Mutations at the interface of a minibinder and a Ger(x)C family domain

The target was a Ger(x)C family spore germination C-terminal domain-containing protein from Bacillaceae: MVSTSWEKEKKAIAYKVMRQKTKVSATLTNGKPKLSISTRAEGDIAEVKVPVDLTDPHVIKKIEKELEKEIKSEIEKAVQQAQKDKSDIFGFGEVVHRTDPKAWKKIEKEWDDRTFAELDVDVKVEALIRRTGLVNNSLHTTLKKEGE

The starting design was a helical minibinder of 88 residues: SESDEELLDDFEDLVDSFKDYKKAVEEDDEDEEEKLDDFLDKALKLYKKFKKKYKDKDLYKKARKILSKKLNSDEAIDFFTFLAMFRR

Predicted starting complex, target first:
């Protein structure tokens, strides 16, 4: 589950990622690699703890933007932890190797400890909400509006 | 040790279940949600076992070798992202 905030309430909306597709690519400038991670997530709203109108497309787009930030943060944390551990568990070295074999020869020695540990990694995420049918459209919104 | 070998076999099964899920997504297989749930269930069970052995550096090194053999970078990002989101 991925949780995001809505207005002032933390972890107000839970999202289950059903599909995730990632593309990892590298560019090299003067032999210095930069990694790009592009991820597309598709999933379902699983829980809603706040009054929110899930039939409103503007609300859906705003939630998708917040989910993108949360998923991006999770990917960045995972990469940063691997860099701190000096262990290229994602195989970024092989991406660089395939991209520029000549540049790779100059940086492959001590890859984990040196180049990977300080590697510039850019992360972009798109998130799509496929379904909201597992939760009622917010009953809280209805009750609050009626005041009855 | 034999216990570590069992955990590494379980880890390989976990990685294989993830690959089965990814294949189901690529083929738009009706079973894709079932395969995702199977992967996540295996991940929960194995996380508990690996957590008990957090000091066993050789275990984790061998697990990394299995990952690098079976998954490319695209798949590894997805694999670890699912695990991170699962733990939350």
């Amino acid at each position: 589950m991925v949780s995001t905030s809505w207005e002032k309430e933390k972890k107000a909306i839970a999202y289950k990622v059903m599909r995730q597709k990632t593309k990892v690519s590298a560019t090299l400038t003067n032999g210095k690699p930069k990694l790009s991670i592009s991820t597309r997530a598709e999933g379902d709203i699983a829980e809603v703890k706040v009054p929110v109108d899930l039939t409103d497309p503007h609300v859906i787009k705003k939630i998708e933007k917040e989910l993108e930030k949360e998923i991006k943060s999770e990917i960045e944390k995972a990469v940063q932890q691997a860099q701190k551990d000096k262990s290229d568990i994602f195989g970024f070295g092989e991406v660089v190797h395939r991209t520029d074999p000549k540049a790779w020869k100059k940086i492959e020695k001590e890859w984990d400890d040196r180049t990977f540990a300080e590697l510039d990694v850019d992360v972009k995420v798109e998130a799509l909400i496929r379904r909201t049918g597992l939760v009622n459209n917010s009953l809280h919104t209805t009750l609050k509006k009626e005041g009855e | 040790s034999e216990s570590d070998e069992e955990l590494l076999d379980d880890f390989e099964d976990l990685v294989d279940s993830f690959k089965d899920y990814k294949k189901a997504v690529e083929e738009d297989d009706e079973d894709e949600e079932e395969k995702l749930d199977d992967f996540l269930d295996k991940a929960l069970k194995l996380y508990k076992k690996f957590k008990k052995k957090y000091k066993d550096k050789d275990l984790y090194k061998k697990a990394r070798k299995i990952l690098s053999k079976k998954l490319n970078s695209d798949e590894a990002i997805d694999f670890f992202t699912f695990l991170a989101m699962f733990r939350r």

The binder's fourth helix lay across a largely nonpolar patch formed by target Ile37, Ile75, Ile89, Phe90 and Phe92, and made hydrogen bonds along the neighbouring strand from Gln20 to Val24. Its first two helices met target Lys16, Met18 and Arg19, while its third approached the loop beginning at Ser87. All structures and outcomes described here are computed predictions, plausible but untested by experiment.

The first variant, S68R, replaced a serine in the binder's third helix that had no steady contact with the target. The modelled interaction got stronger, and this variant became the running best. Arg68 formed a salt bridge with target Glu94, hydrogen-bonded to the backbone of Ile89 and lay against Ile89 and Gly91. Its long, positive side chain probably reached partners too distant for serine.

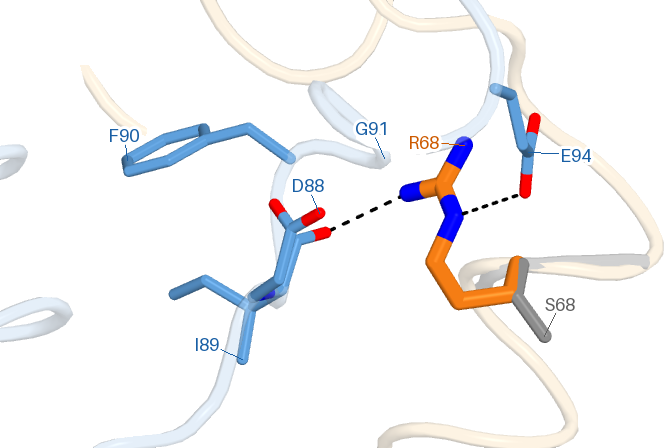
S68R near target Ile89, Gly91 and Glu94, with the old side chain in gray, the new one in orange and target residues in blue. Only one of the repeated predictions is pictured each time, with dashes for its possible hydrogen bonds; the description keeps to bonds found in a majority of the models.

D74Y/I77H/A84N altered the fourth helix. Asp74 had touched target Thr22 and Lys23 and hydrogen-bonded to the backbone of Val24, Ile77 had nestled among Thr22, Ile37, Ile75, Phe90 and Phe92, and Ala84 had grazed Glu74. This variant was expected to be a much weaker binder. Tyr74 only brushed Thr22, His77 exchanged most of the nonpolar contacts for Val24 and a hydrogen bond to the Phe90 backbone, and Asn84 met Ala78. Polar histidine may suit this hydrophobic patch poorly, although its effect was not isolated.

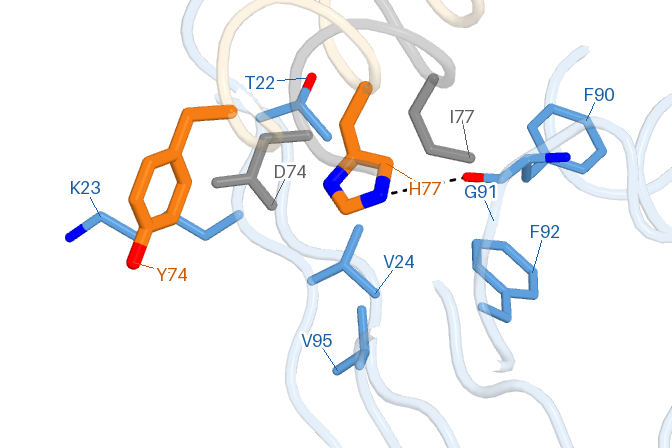
I77H and D74Y with target Thr22, Lys23, Val24, Phe90 and Phe92.

D74Y was then made alone in the running best, removing the aspartate that bonded to the target's Val24 backbone. It was predicted to impair binding greatly. Tyr74 rested against Lys23 and Val24 without that hydrogen bond, suggesting that a bulky ring could not substitute for a small acceptor at the strand edge.

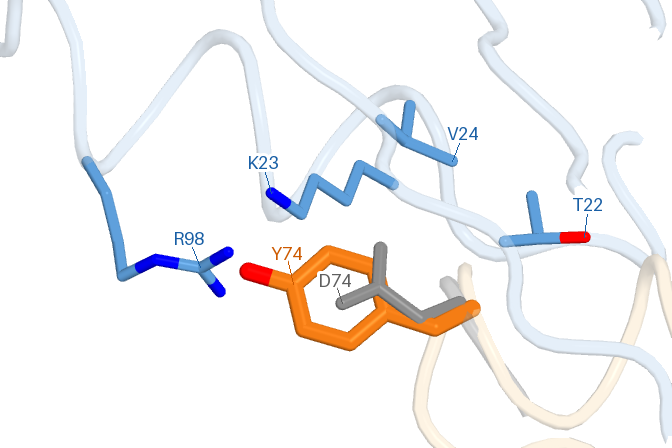
D74Y beside target Thr22, Lys23 and Val24.

V25A shortened a first-helix side chain that leaned on target Arg19. Predicted binding was essentially unchanged, and valine was kept. Ala25 still touched Arg19 and made a backbone hydrogen bond to it, so valine's extra bulk seemed dispensable.

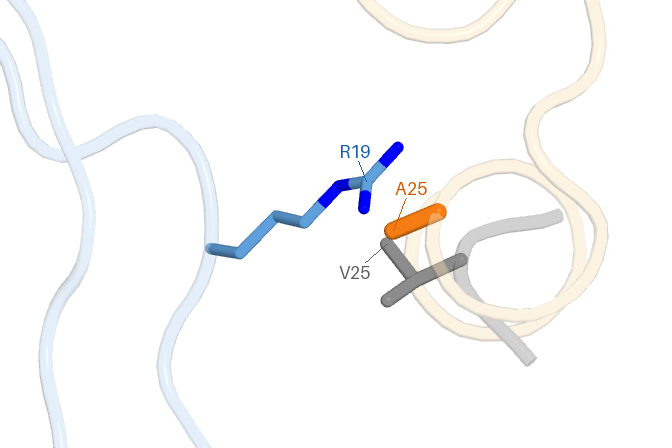
V25A next to target Arg19.

S73A removed a fourth-helix hydroxyl from a residue that touched target Val24 and hydrogen-bonded to the backbones of Phe90 and Gly91. The modelled interaction stayed about the same, and the mutation was not retained. Ala73 kept only the Val24 contact, but binder Arg68 gained a bond to the Phe90 backbone, which may have compensated.

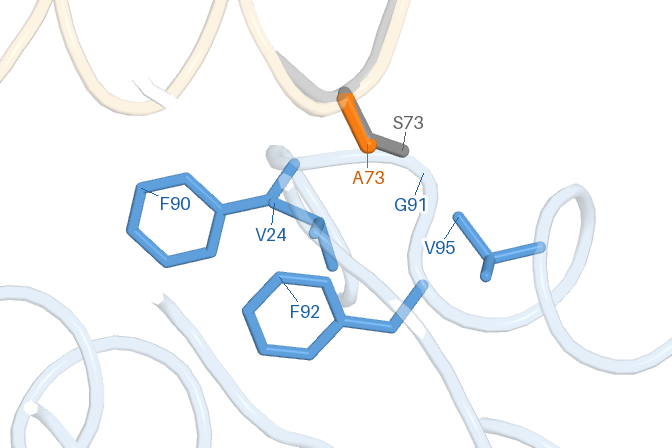
S73A among target Val24, Phe90 and Gly91.

R64K exchanged a third-helix arginine that hydrogen-bonded to target Ser87, touched Asp88 and Ile89, and formed a salt bridge with Asp112. The variant was expected to bind about as well as the running best, which stood. Lys64 preserved all but the Asp88 contact, so either long, positive side chain appeared adequate.

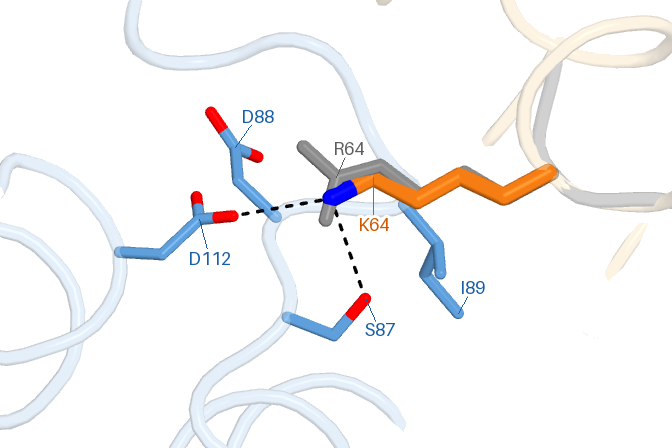
R64K with target Ser87, Asp88, Ile89 and Asp112.

V25A/F82L/R88Q combined three mutations. Val25 had touched target Arg19, Phe82 in the fourth helix had rested on Val17 and Gln20, and the terminal Arg88 had no steady contact in the running best. The combination was predicted to improve binding and became the new running best. Ala25 again added a backbone hydrogen bond, Leu82 kept both of phenylalanine's partners, and Gln88 hydrogen-bonded to target Glu74, which binder Met85 now also touched. Since V25A alone had been neutral, the gain probably involved F82L or R88Q, but neither was tested separately.

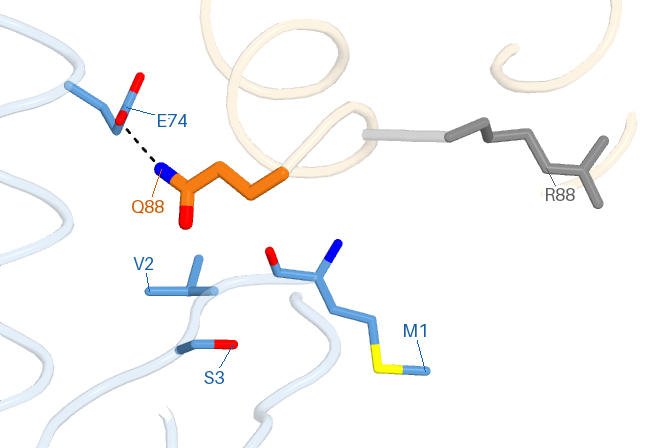
R88Q near target Met1 and Glu74, with the old binder laid onto the new pose.

R64A truncated the arginine that engaged target Ser87, Asp88 and Asp112. The modelled interaction got weaker. Ala64 merely grazed Ile89, and the likely cost was the hydrogen bond and salt bridge that lysine had been able to preserve.

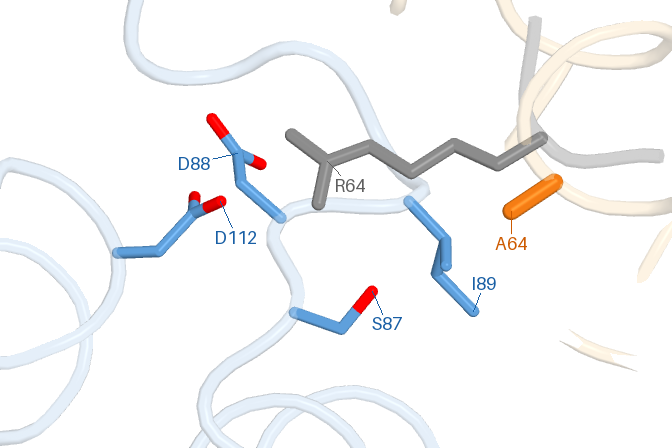
R64A facing target Ser87, Asp88, Ile89 and Asp112.

In D37G/A76E/F80Y, the replaced residues were second-helix Asp37, which paired with target Lys16, and fourth-helix Ala76 and Phe80, which lay on Phe90, with Phe80 also touching Ile89. A far weaker binder was predicted. The pose shifted, Gly37 and Glu76 had no steady contacts, and Tyr80 kept its neighbours while bonding to the Ile89 backbone. A charge beside Phe90, a lost salt bridge and a helix-loosening glycine could each have contributed.

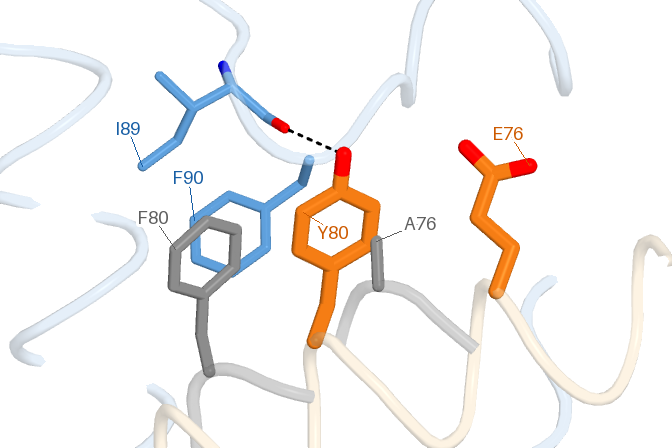
F80Y and A76E beside target Ile89 and Phe90.

R64G removed the whole side chain that reached target Ser87, Asp88 and Asp112. It was predicted to impair binding. Gly64 made no lasting contact, which, alongside the alanine and lysine variants, suggested a need for reach and positive charge.

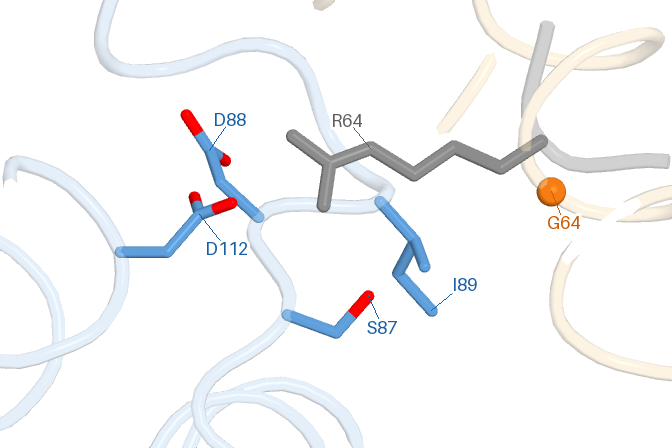
R64G opposite target Ser87, Asp88 and Asp112.

L82R replaced the binder leucine lying against target Val17 and Gln20. The result was expected to be a weaker binder. Arg82 retained both contacts and added a hydrogen bond to the Val17 backbone, while binder Met85 lost touch with Glu74. The new bond may not have repaid the cost of partly burying a charge.

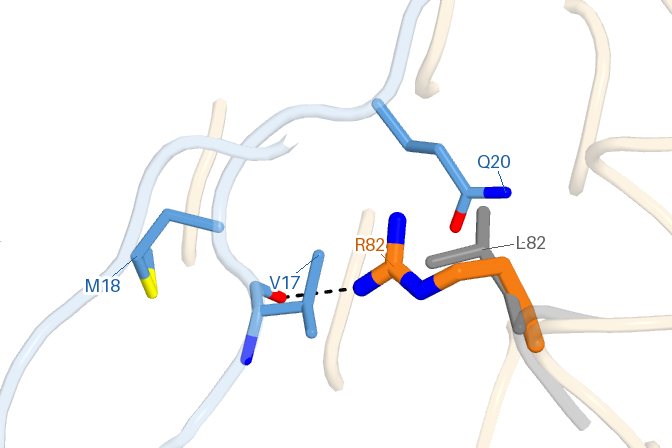
L82R against target Val17 and Gln20.

E32L changed a second-helix glutamate that touched target Arg19 and formed a salt bridge with it. Predicted binding hardly moved, and glutamate stayed. Leu32 kept the contact without the charge, perhaps tolerated because binder Asp28 still paired with Arg19.

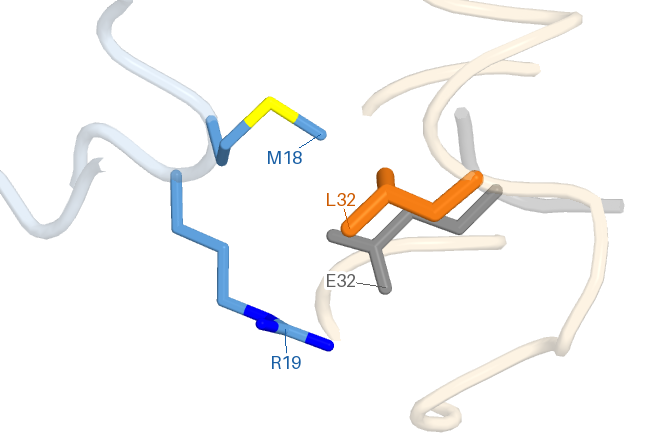
E32L near target Met18 and Arg19.

D37E lengthened the binder's acidic partner of target Lys16. The modelled interaction was similar in strength, so the running best remained. Glu37 kept the salt bridge, presumably because flexible lysine could accommodate either length.

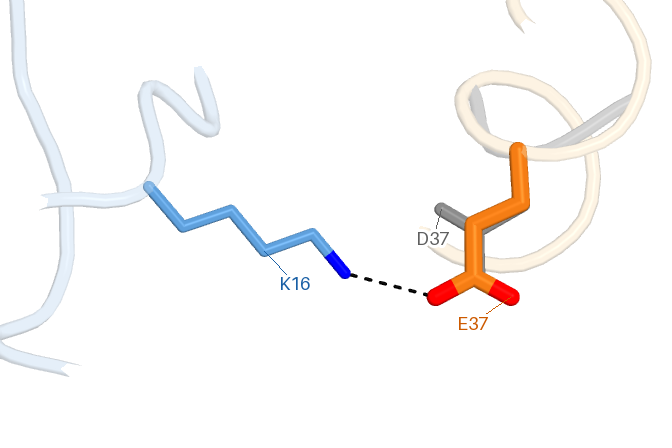
D37E with target Lys16.

D28L replaced the aspartate in the binder's first loop that formed a salt bridge with target Arg19. No appreciable change in binding was predicted, and the mutation was set aside. Leu28 scarcely reached Arg19. As with E32L, one acidic partner remained and may have sufficed.

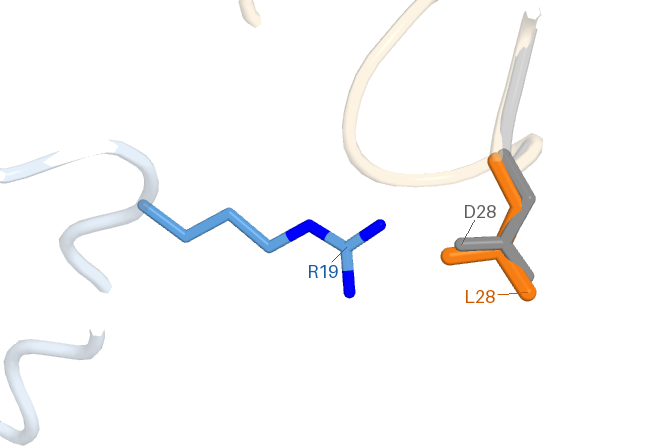
D28L beside target Arg19.

E33Y/D74E/D78Y changed three acidic residues. Second-helix Glu33 had paired with target Lys16 and touched Met18, Asp74 had bonded to the Val24 backbone, and Asp78 in the fourth helix had hydrogen-bonded to Gln20 and Thr22. The modelled interaction got much weaker. Tyr33 kept only Met18, Glu74 preserved the Val24 bond, and Tyr78 lost Thr22 while bonding to the Gln20 backbone. Binder Lys22 and Thr81 also lost their bonds to Gln20. Disruption of this polar network was a plausible cause, though no single mutation could be blamed.

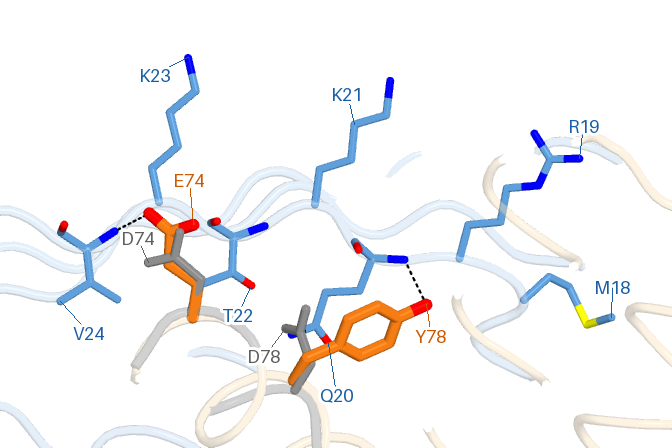
D74E and D78Y along the target strand from Gln20 to Val24.

A76M enlarged the fourth-helix alanine that sat on target Phe90. This was predicted to impair binding. Met76 touched both Ile89 and Phe90, but binder Arg64 lost its Asp88 contact and its salt bridge with Asp112. The added bulk may have disturbed the fit against the target loop.

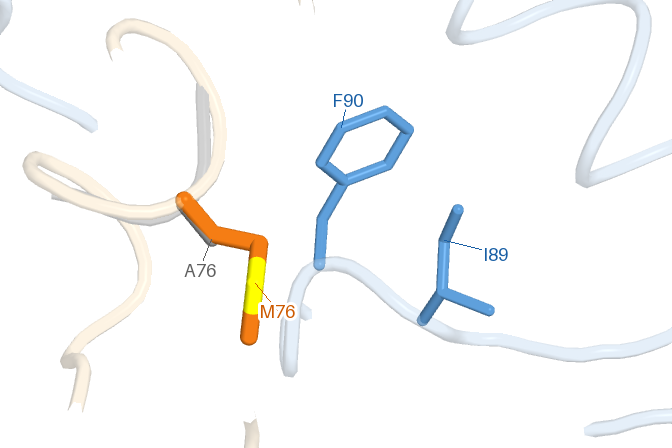
A76M against target Ile89 and Phe90.

The best design overall was S68R/V25A/F82L/R88Q, which had a confidently modelled interface and was expected to be a stronger binder than the start: SESDEELLDDFEDLVDSFKDYKKAAEEDDEDEEEKLDDFLDKALKLYKKFKKKYKDKDLYKKARKILRKKLNSDEAIDFFTLLAMFRQ

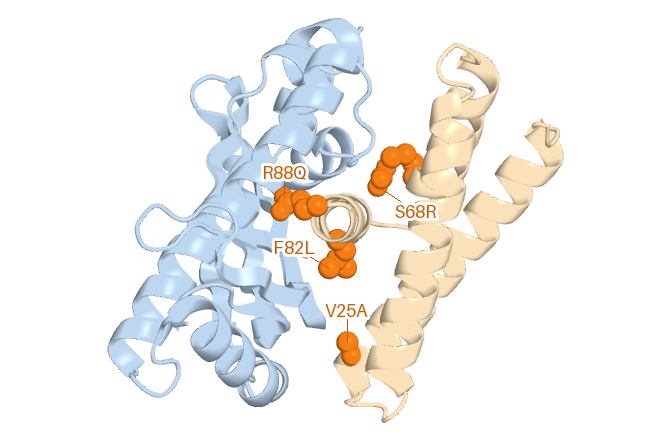
The final complex, with the target in pale blue, the binder in pale orange and side chains that differ from the start as orange spheres.

The predictions favored an interface centred on the binder's fourth helix. Nonpolar Ile77, Phe80 and Met85 covered the target's hydrophobic surface, although none was varied alone. Position 76 favored small alanine over methionine beside target Phe90, and position 82 favored leucine over arginine beside Val17. Along the target strand, the models supported keeping Asp74 and, less certainly, Asp78 as compact hydrogen-bond acceptors. In the third helix they favored long, positive side chains, with arginine or lysine at 64 for target Asp112 and arginine at 68 for Glu94. Gln88 suited target Glu74, though its benefit was seen only in combination, while positions 25, 28, 32, 37 and 73 tolerated the single mutations tried. The changes to avoid, on these predictions, were a bulky ring at 74, truncation at 64, added bulk at 76 and positive charge at 82, and possibly polar or charged residues on the patch around target Phe90.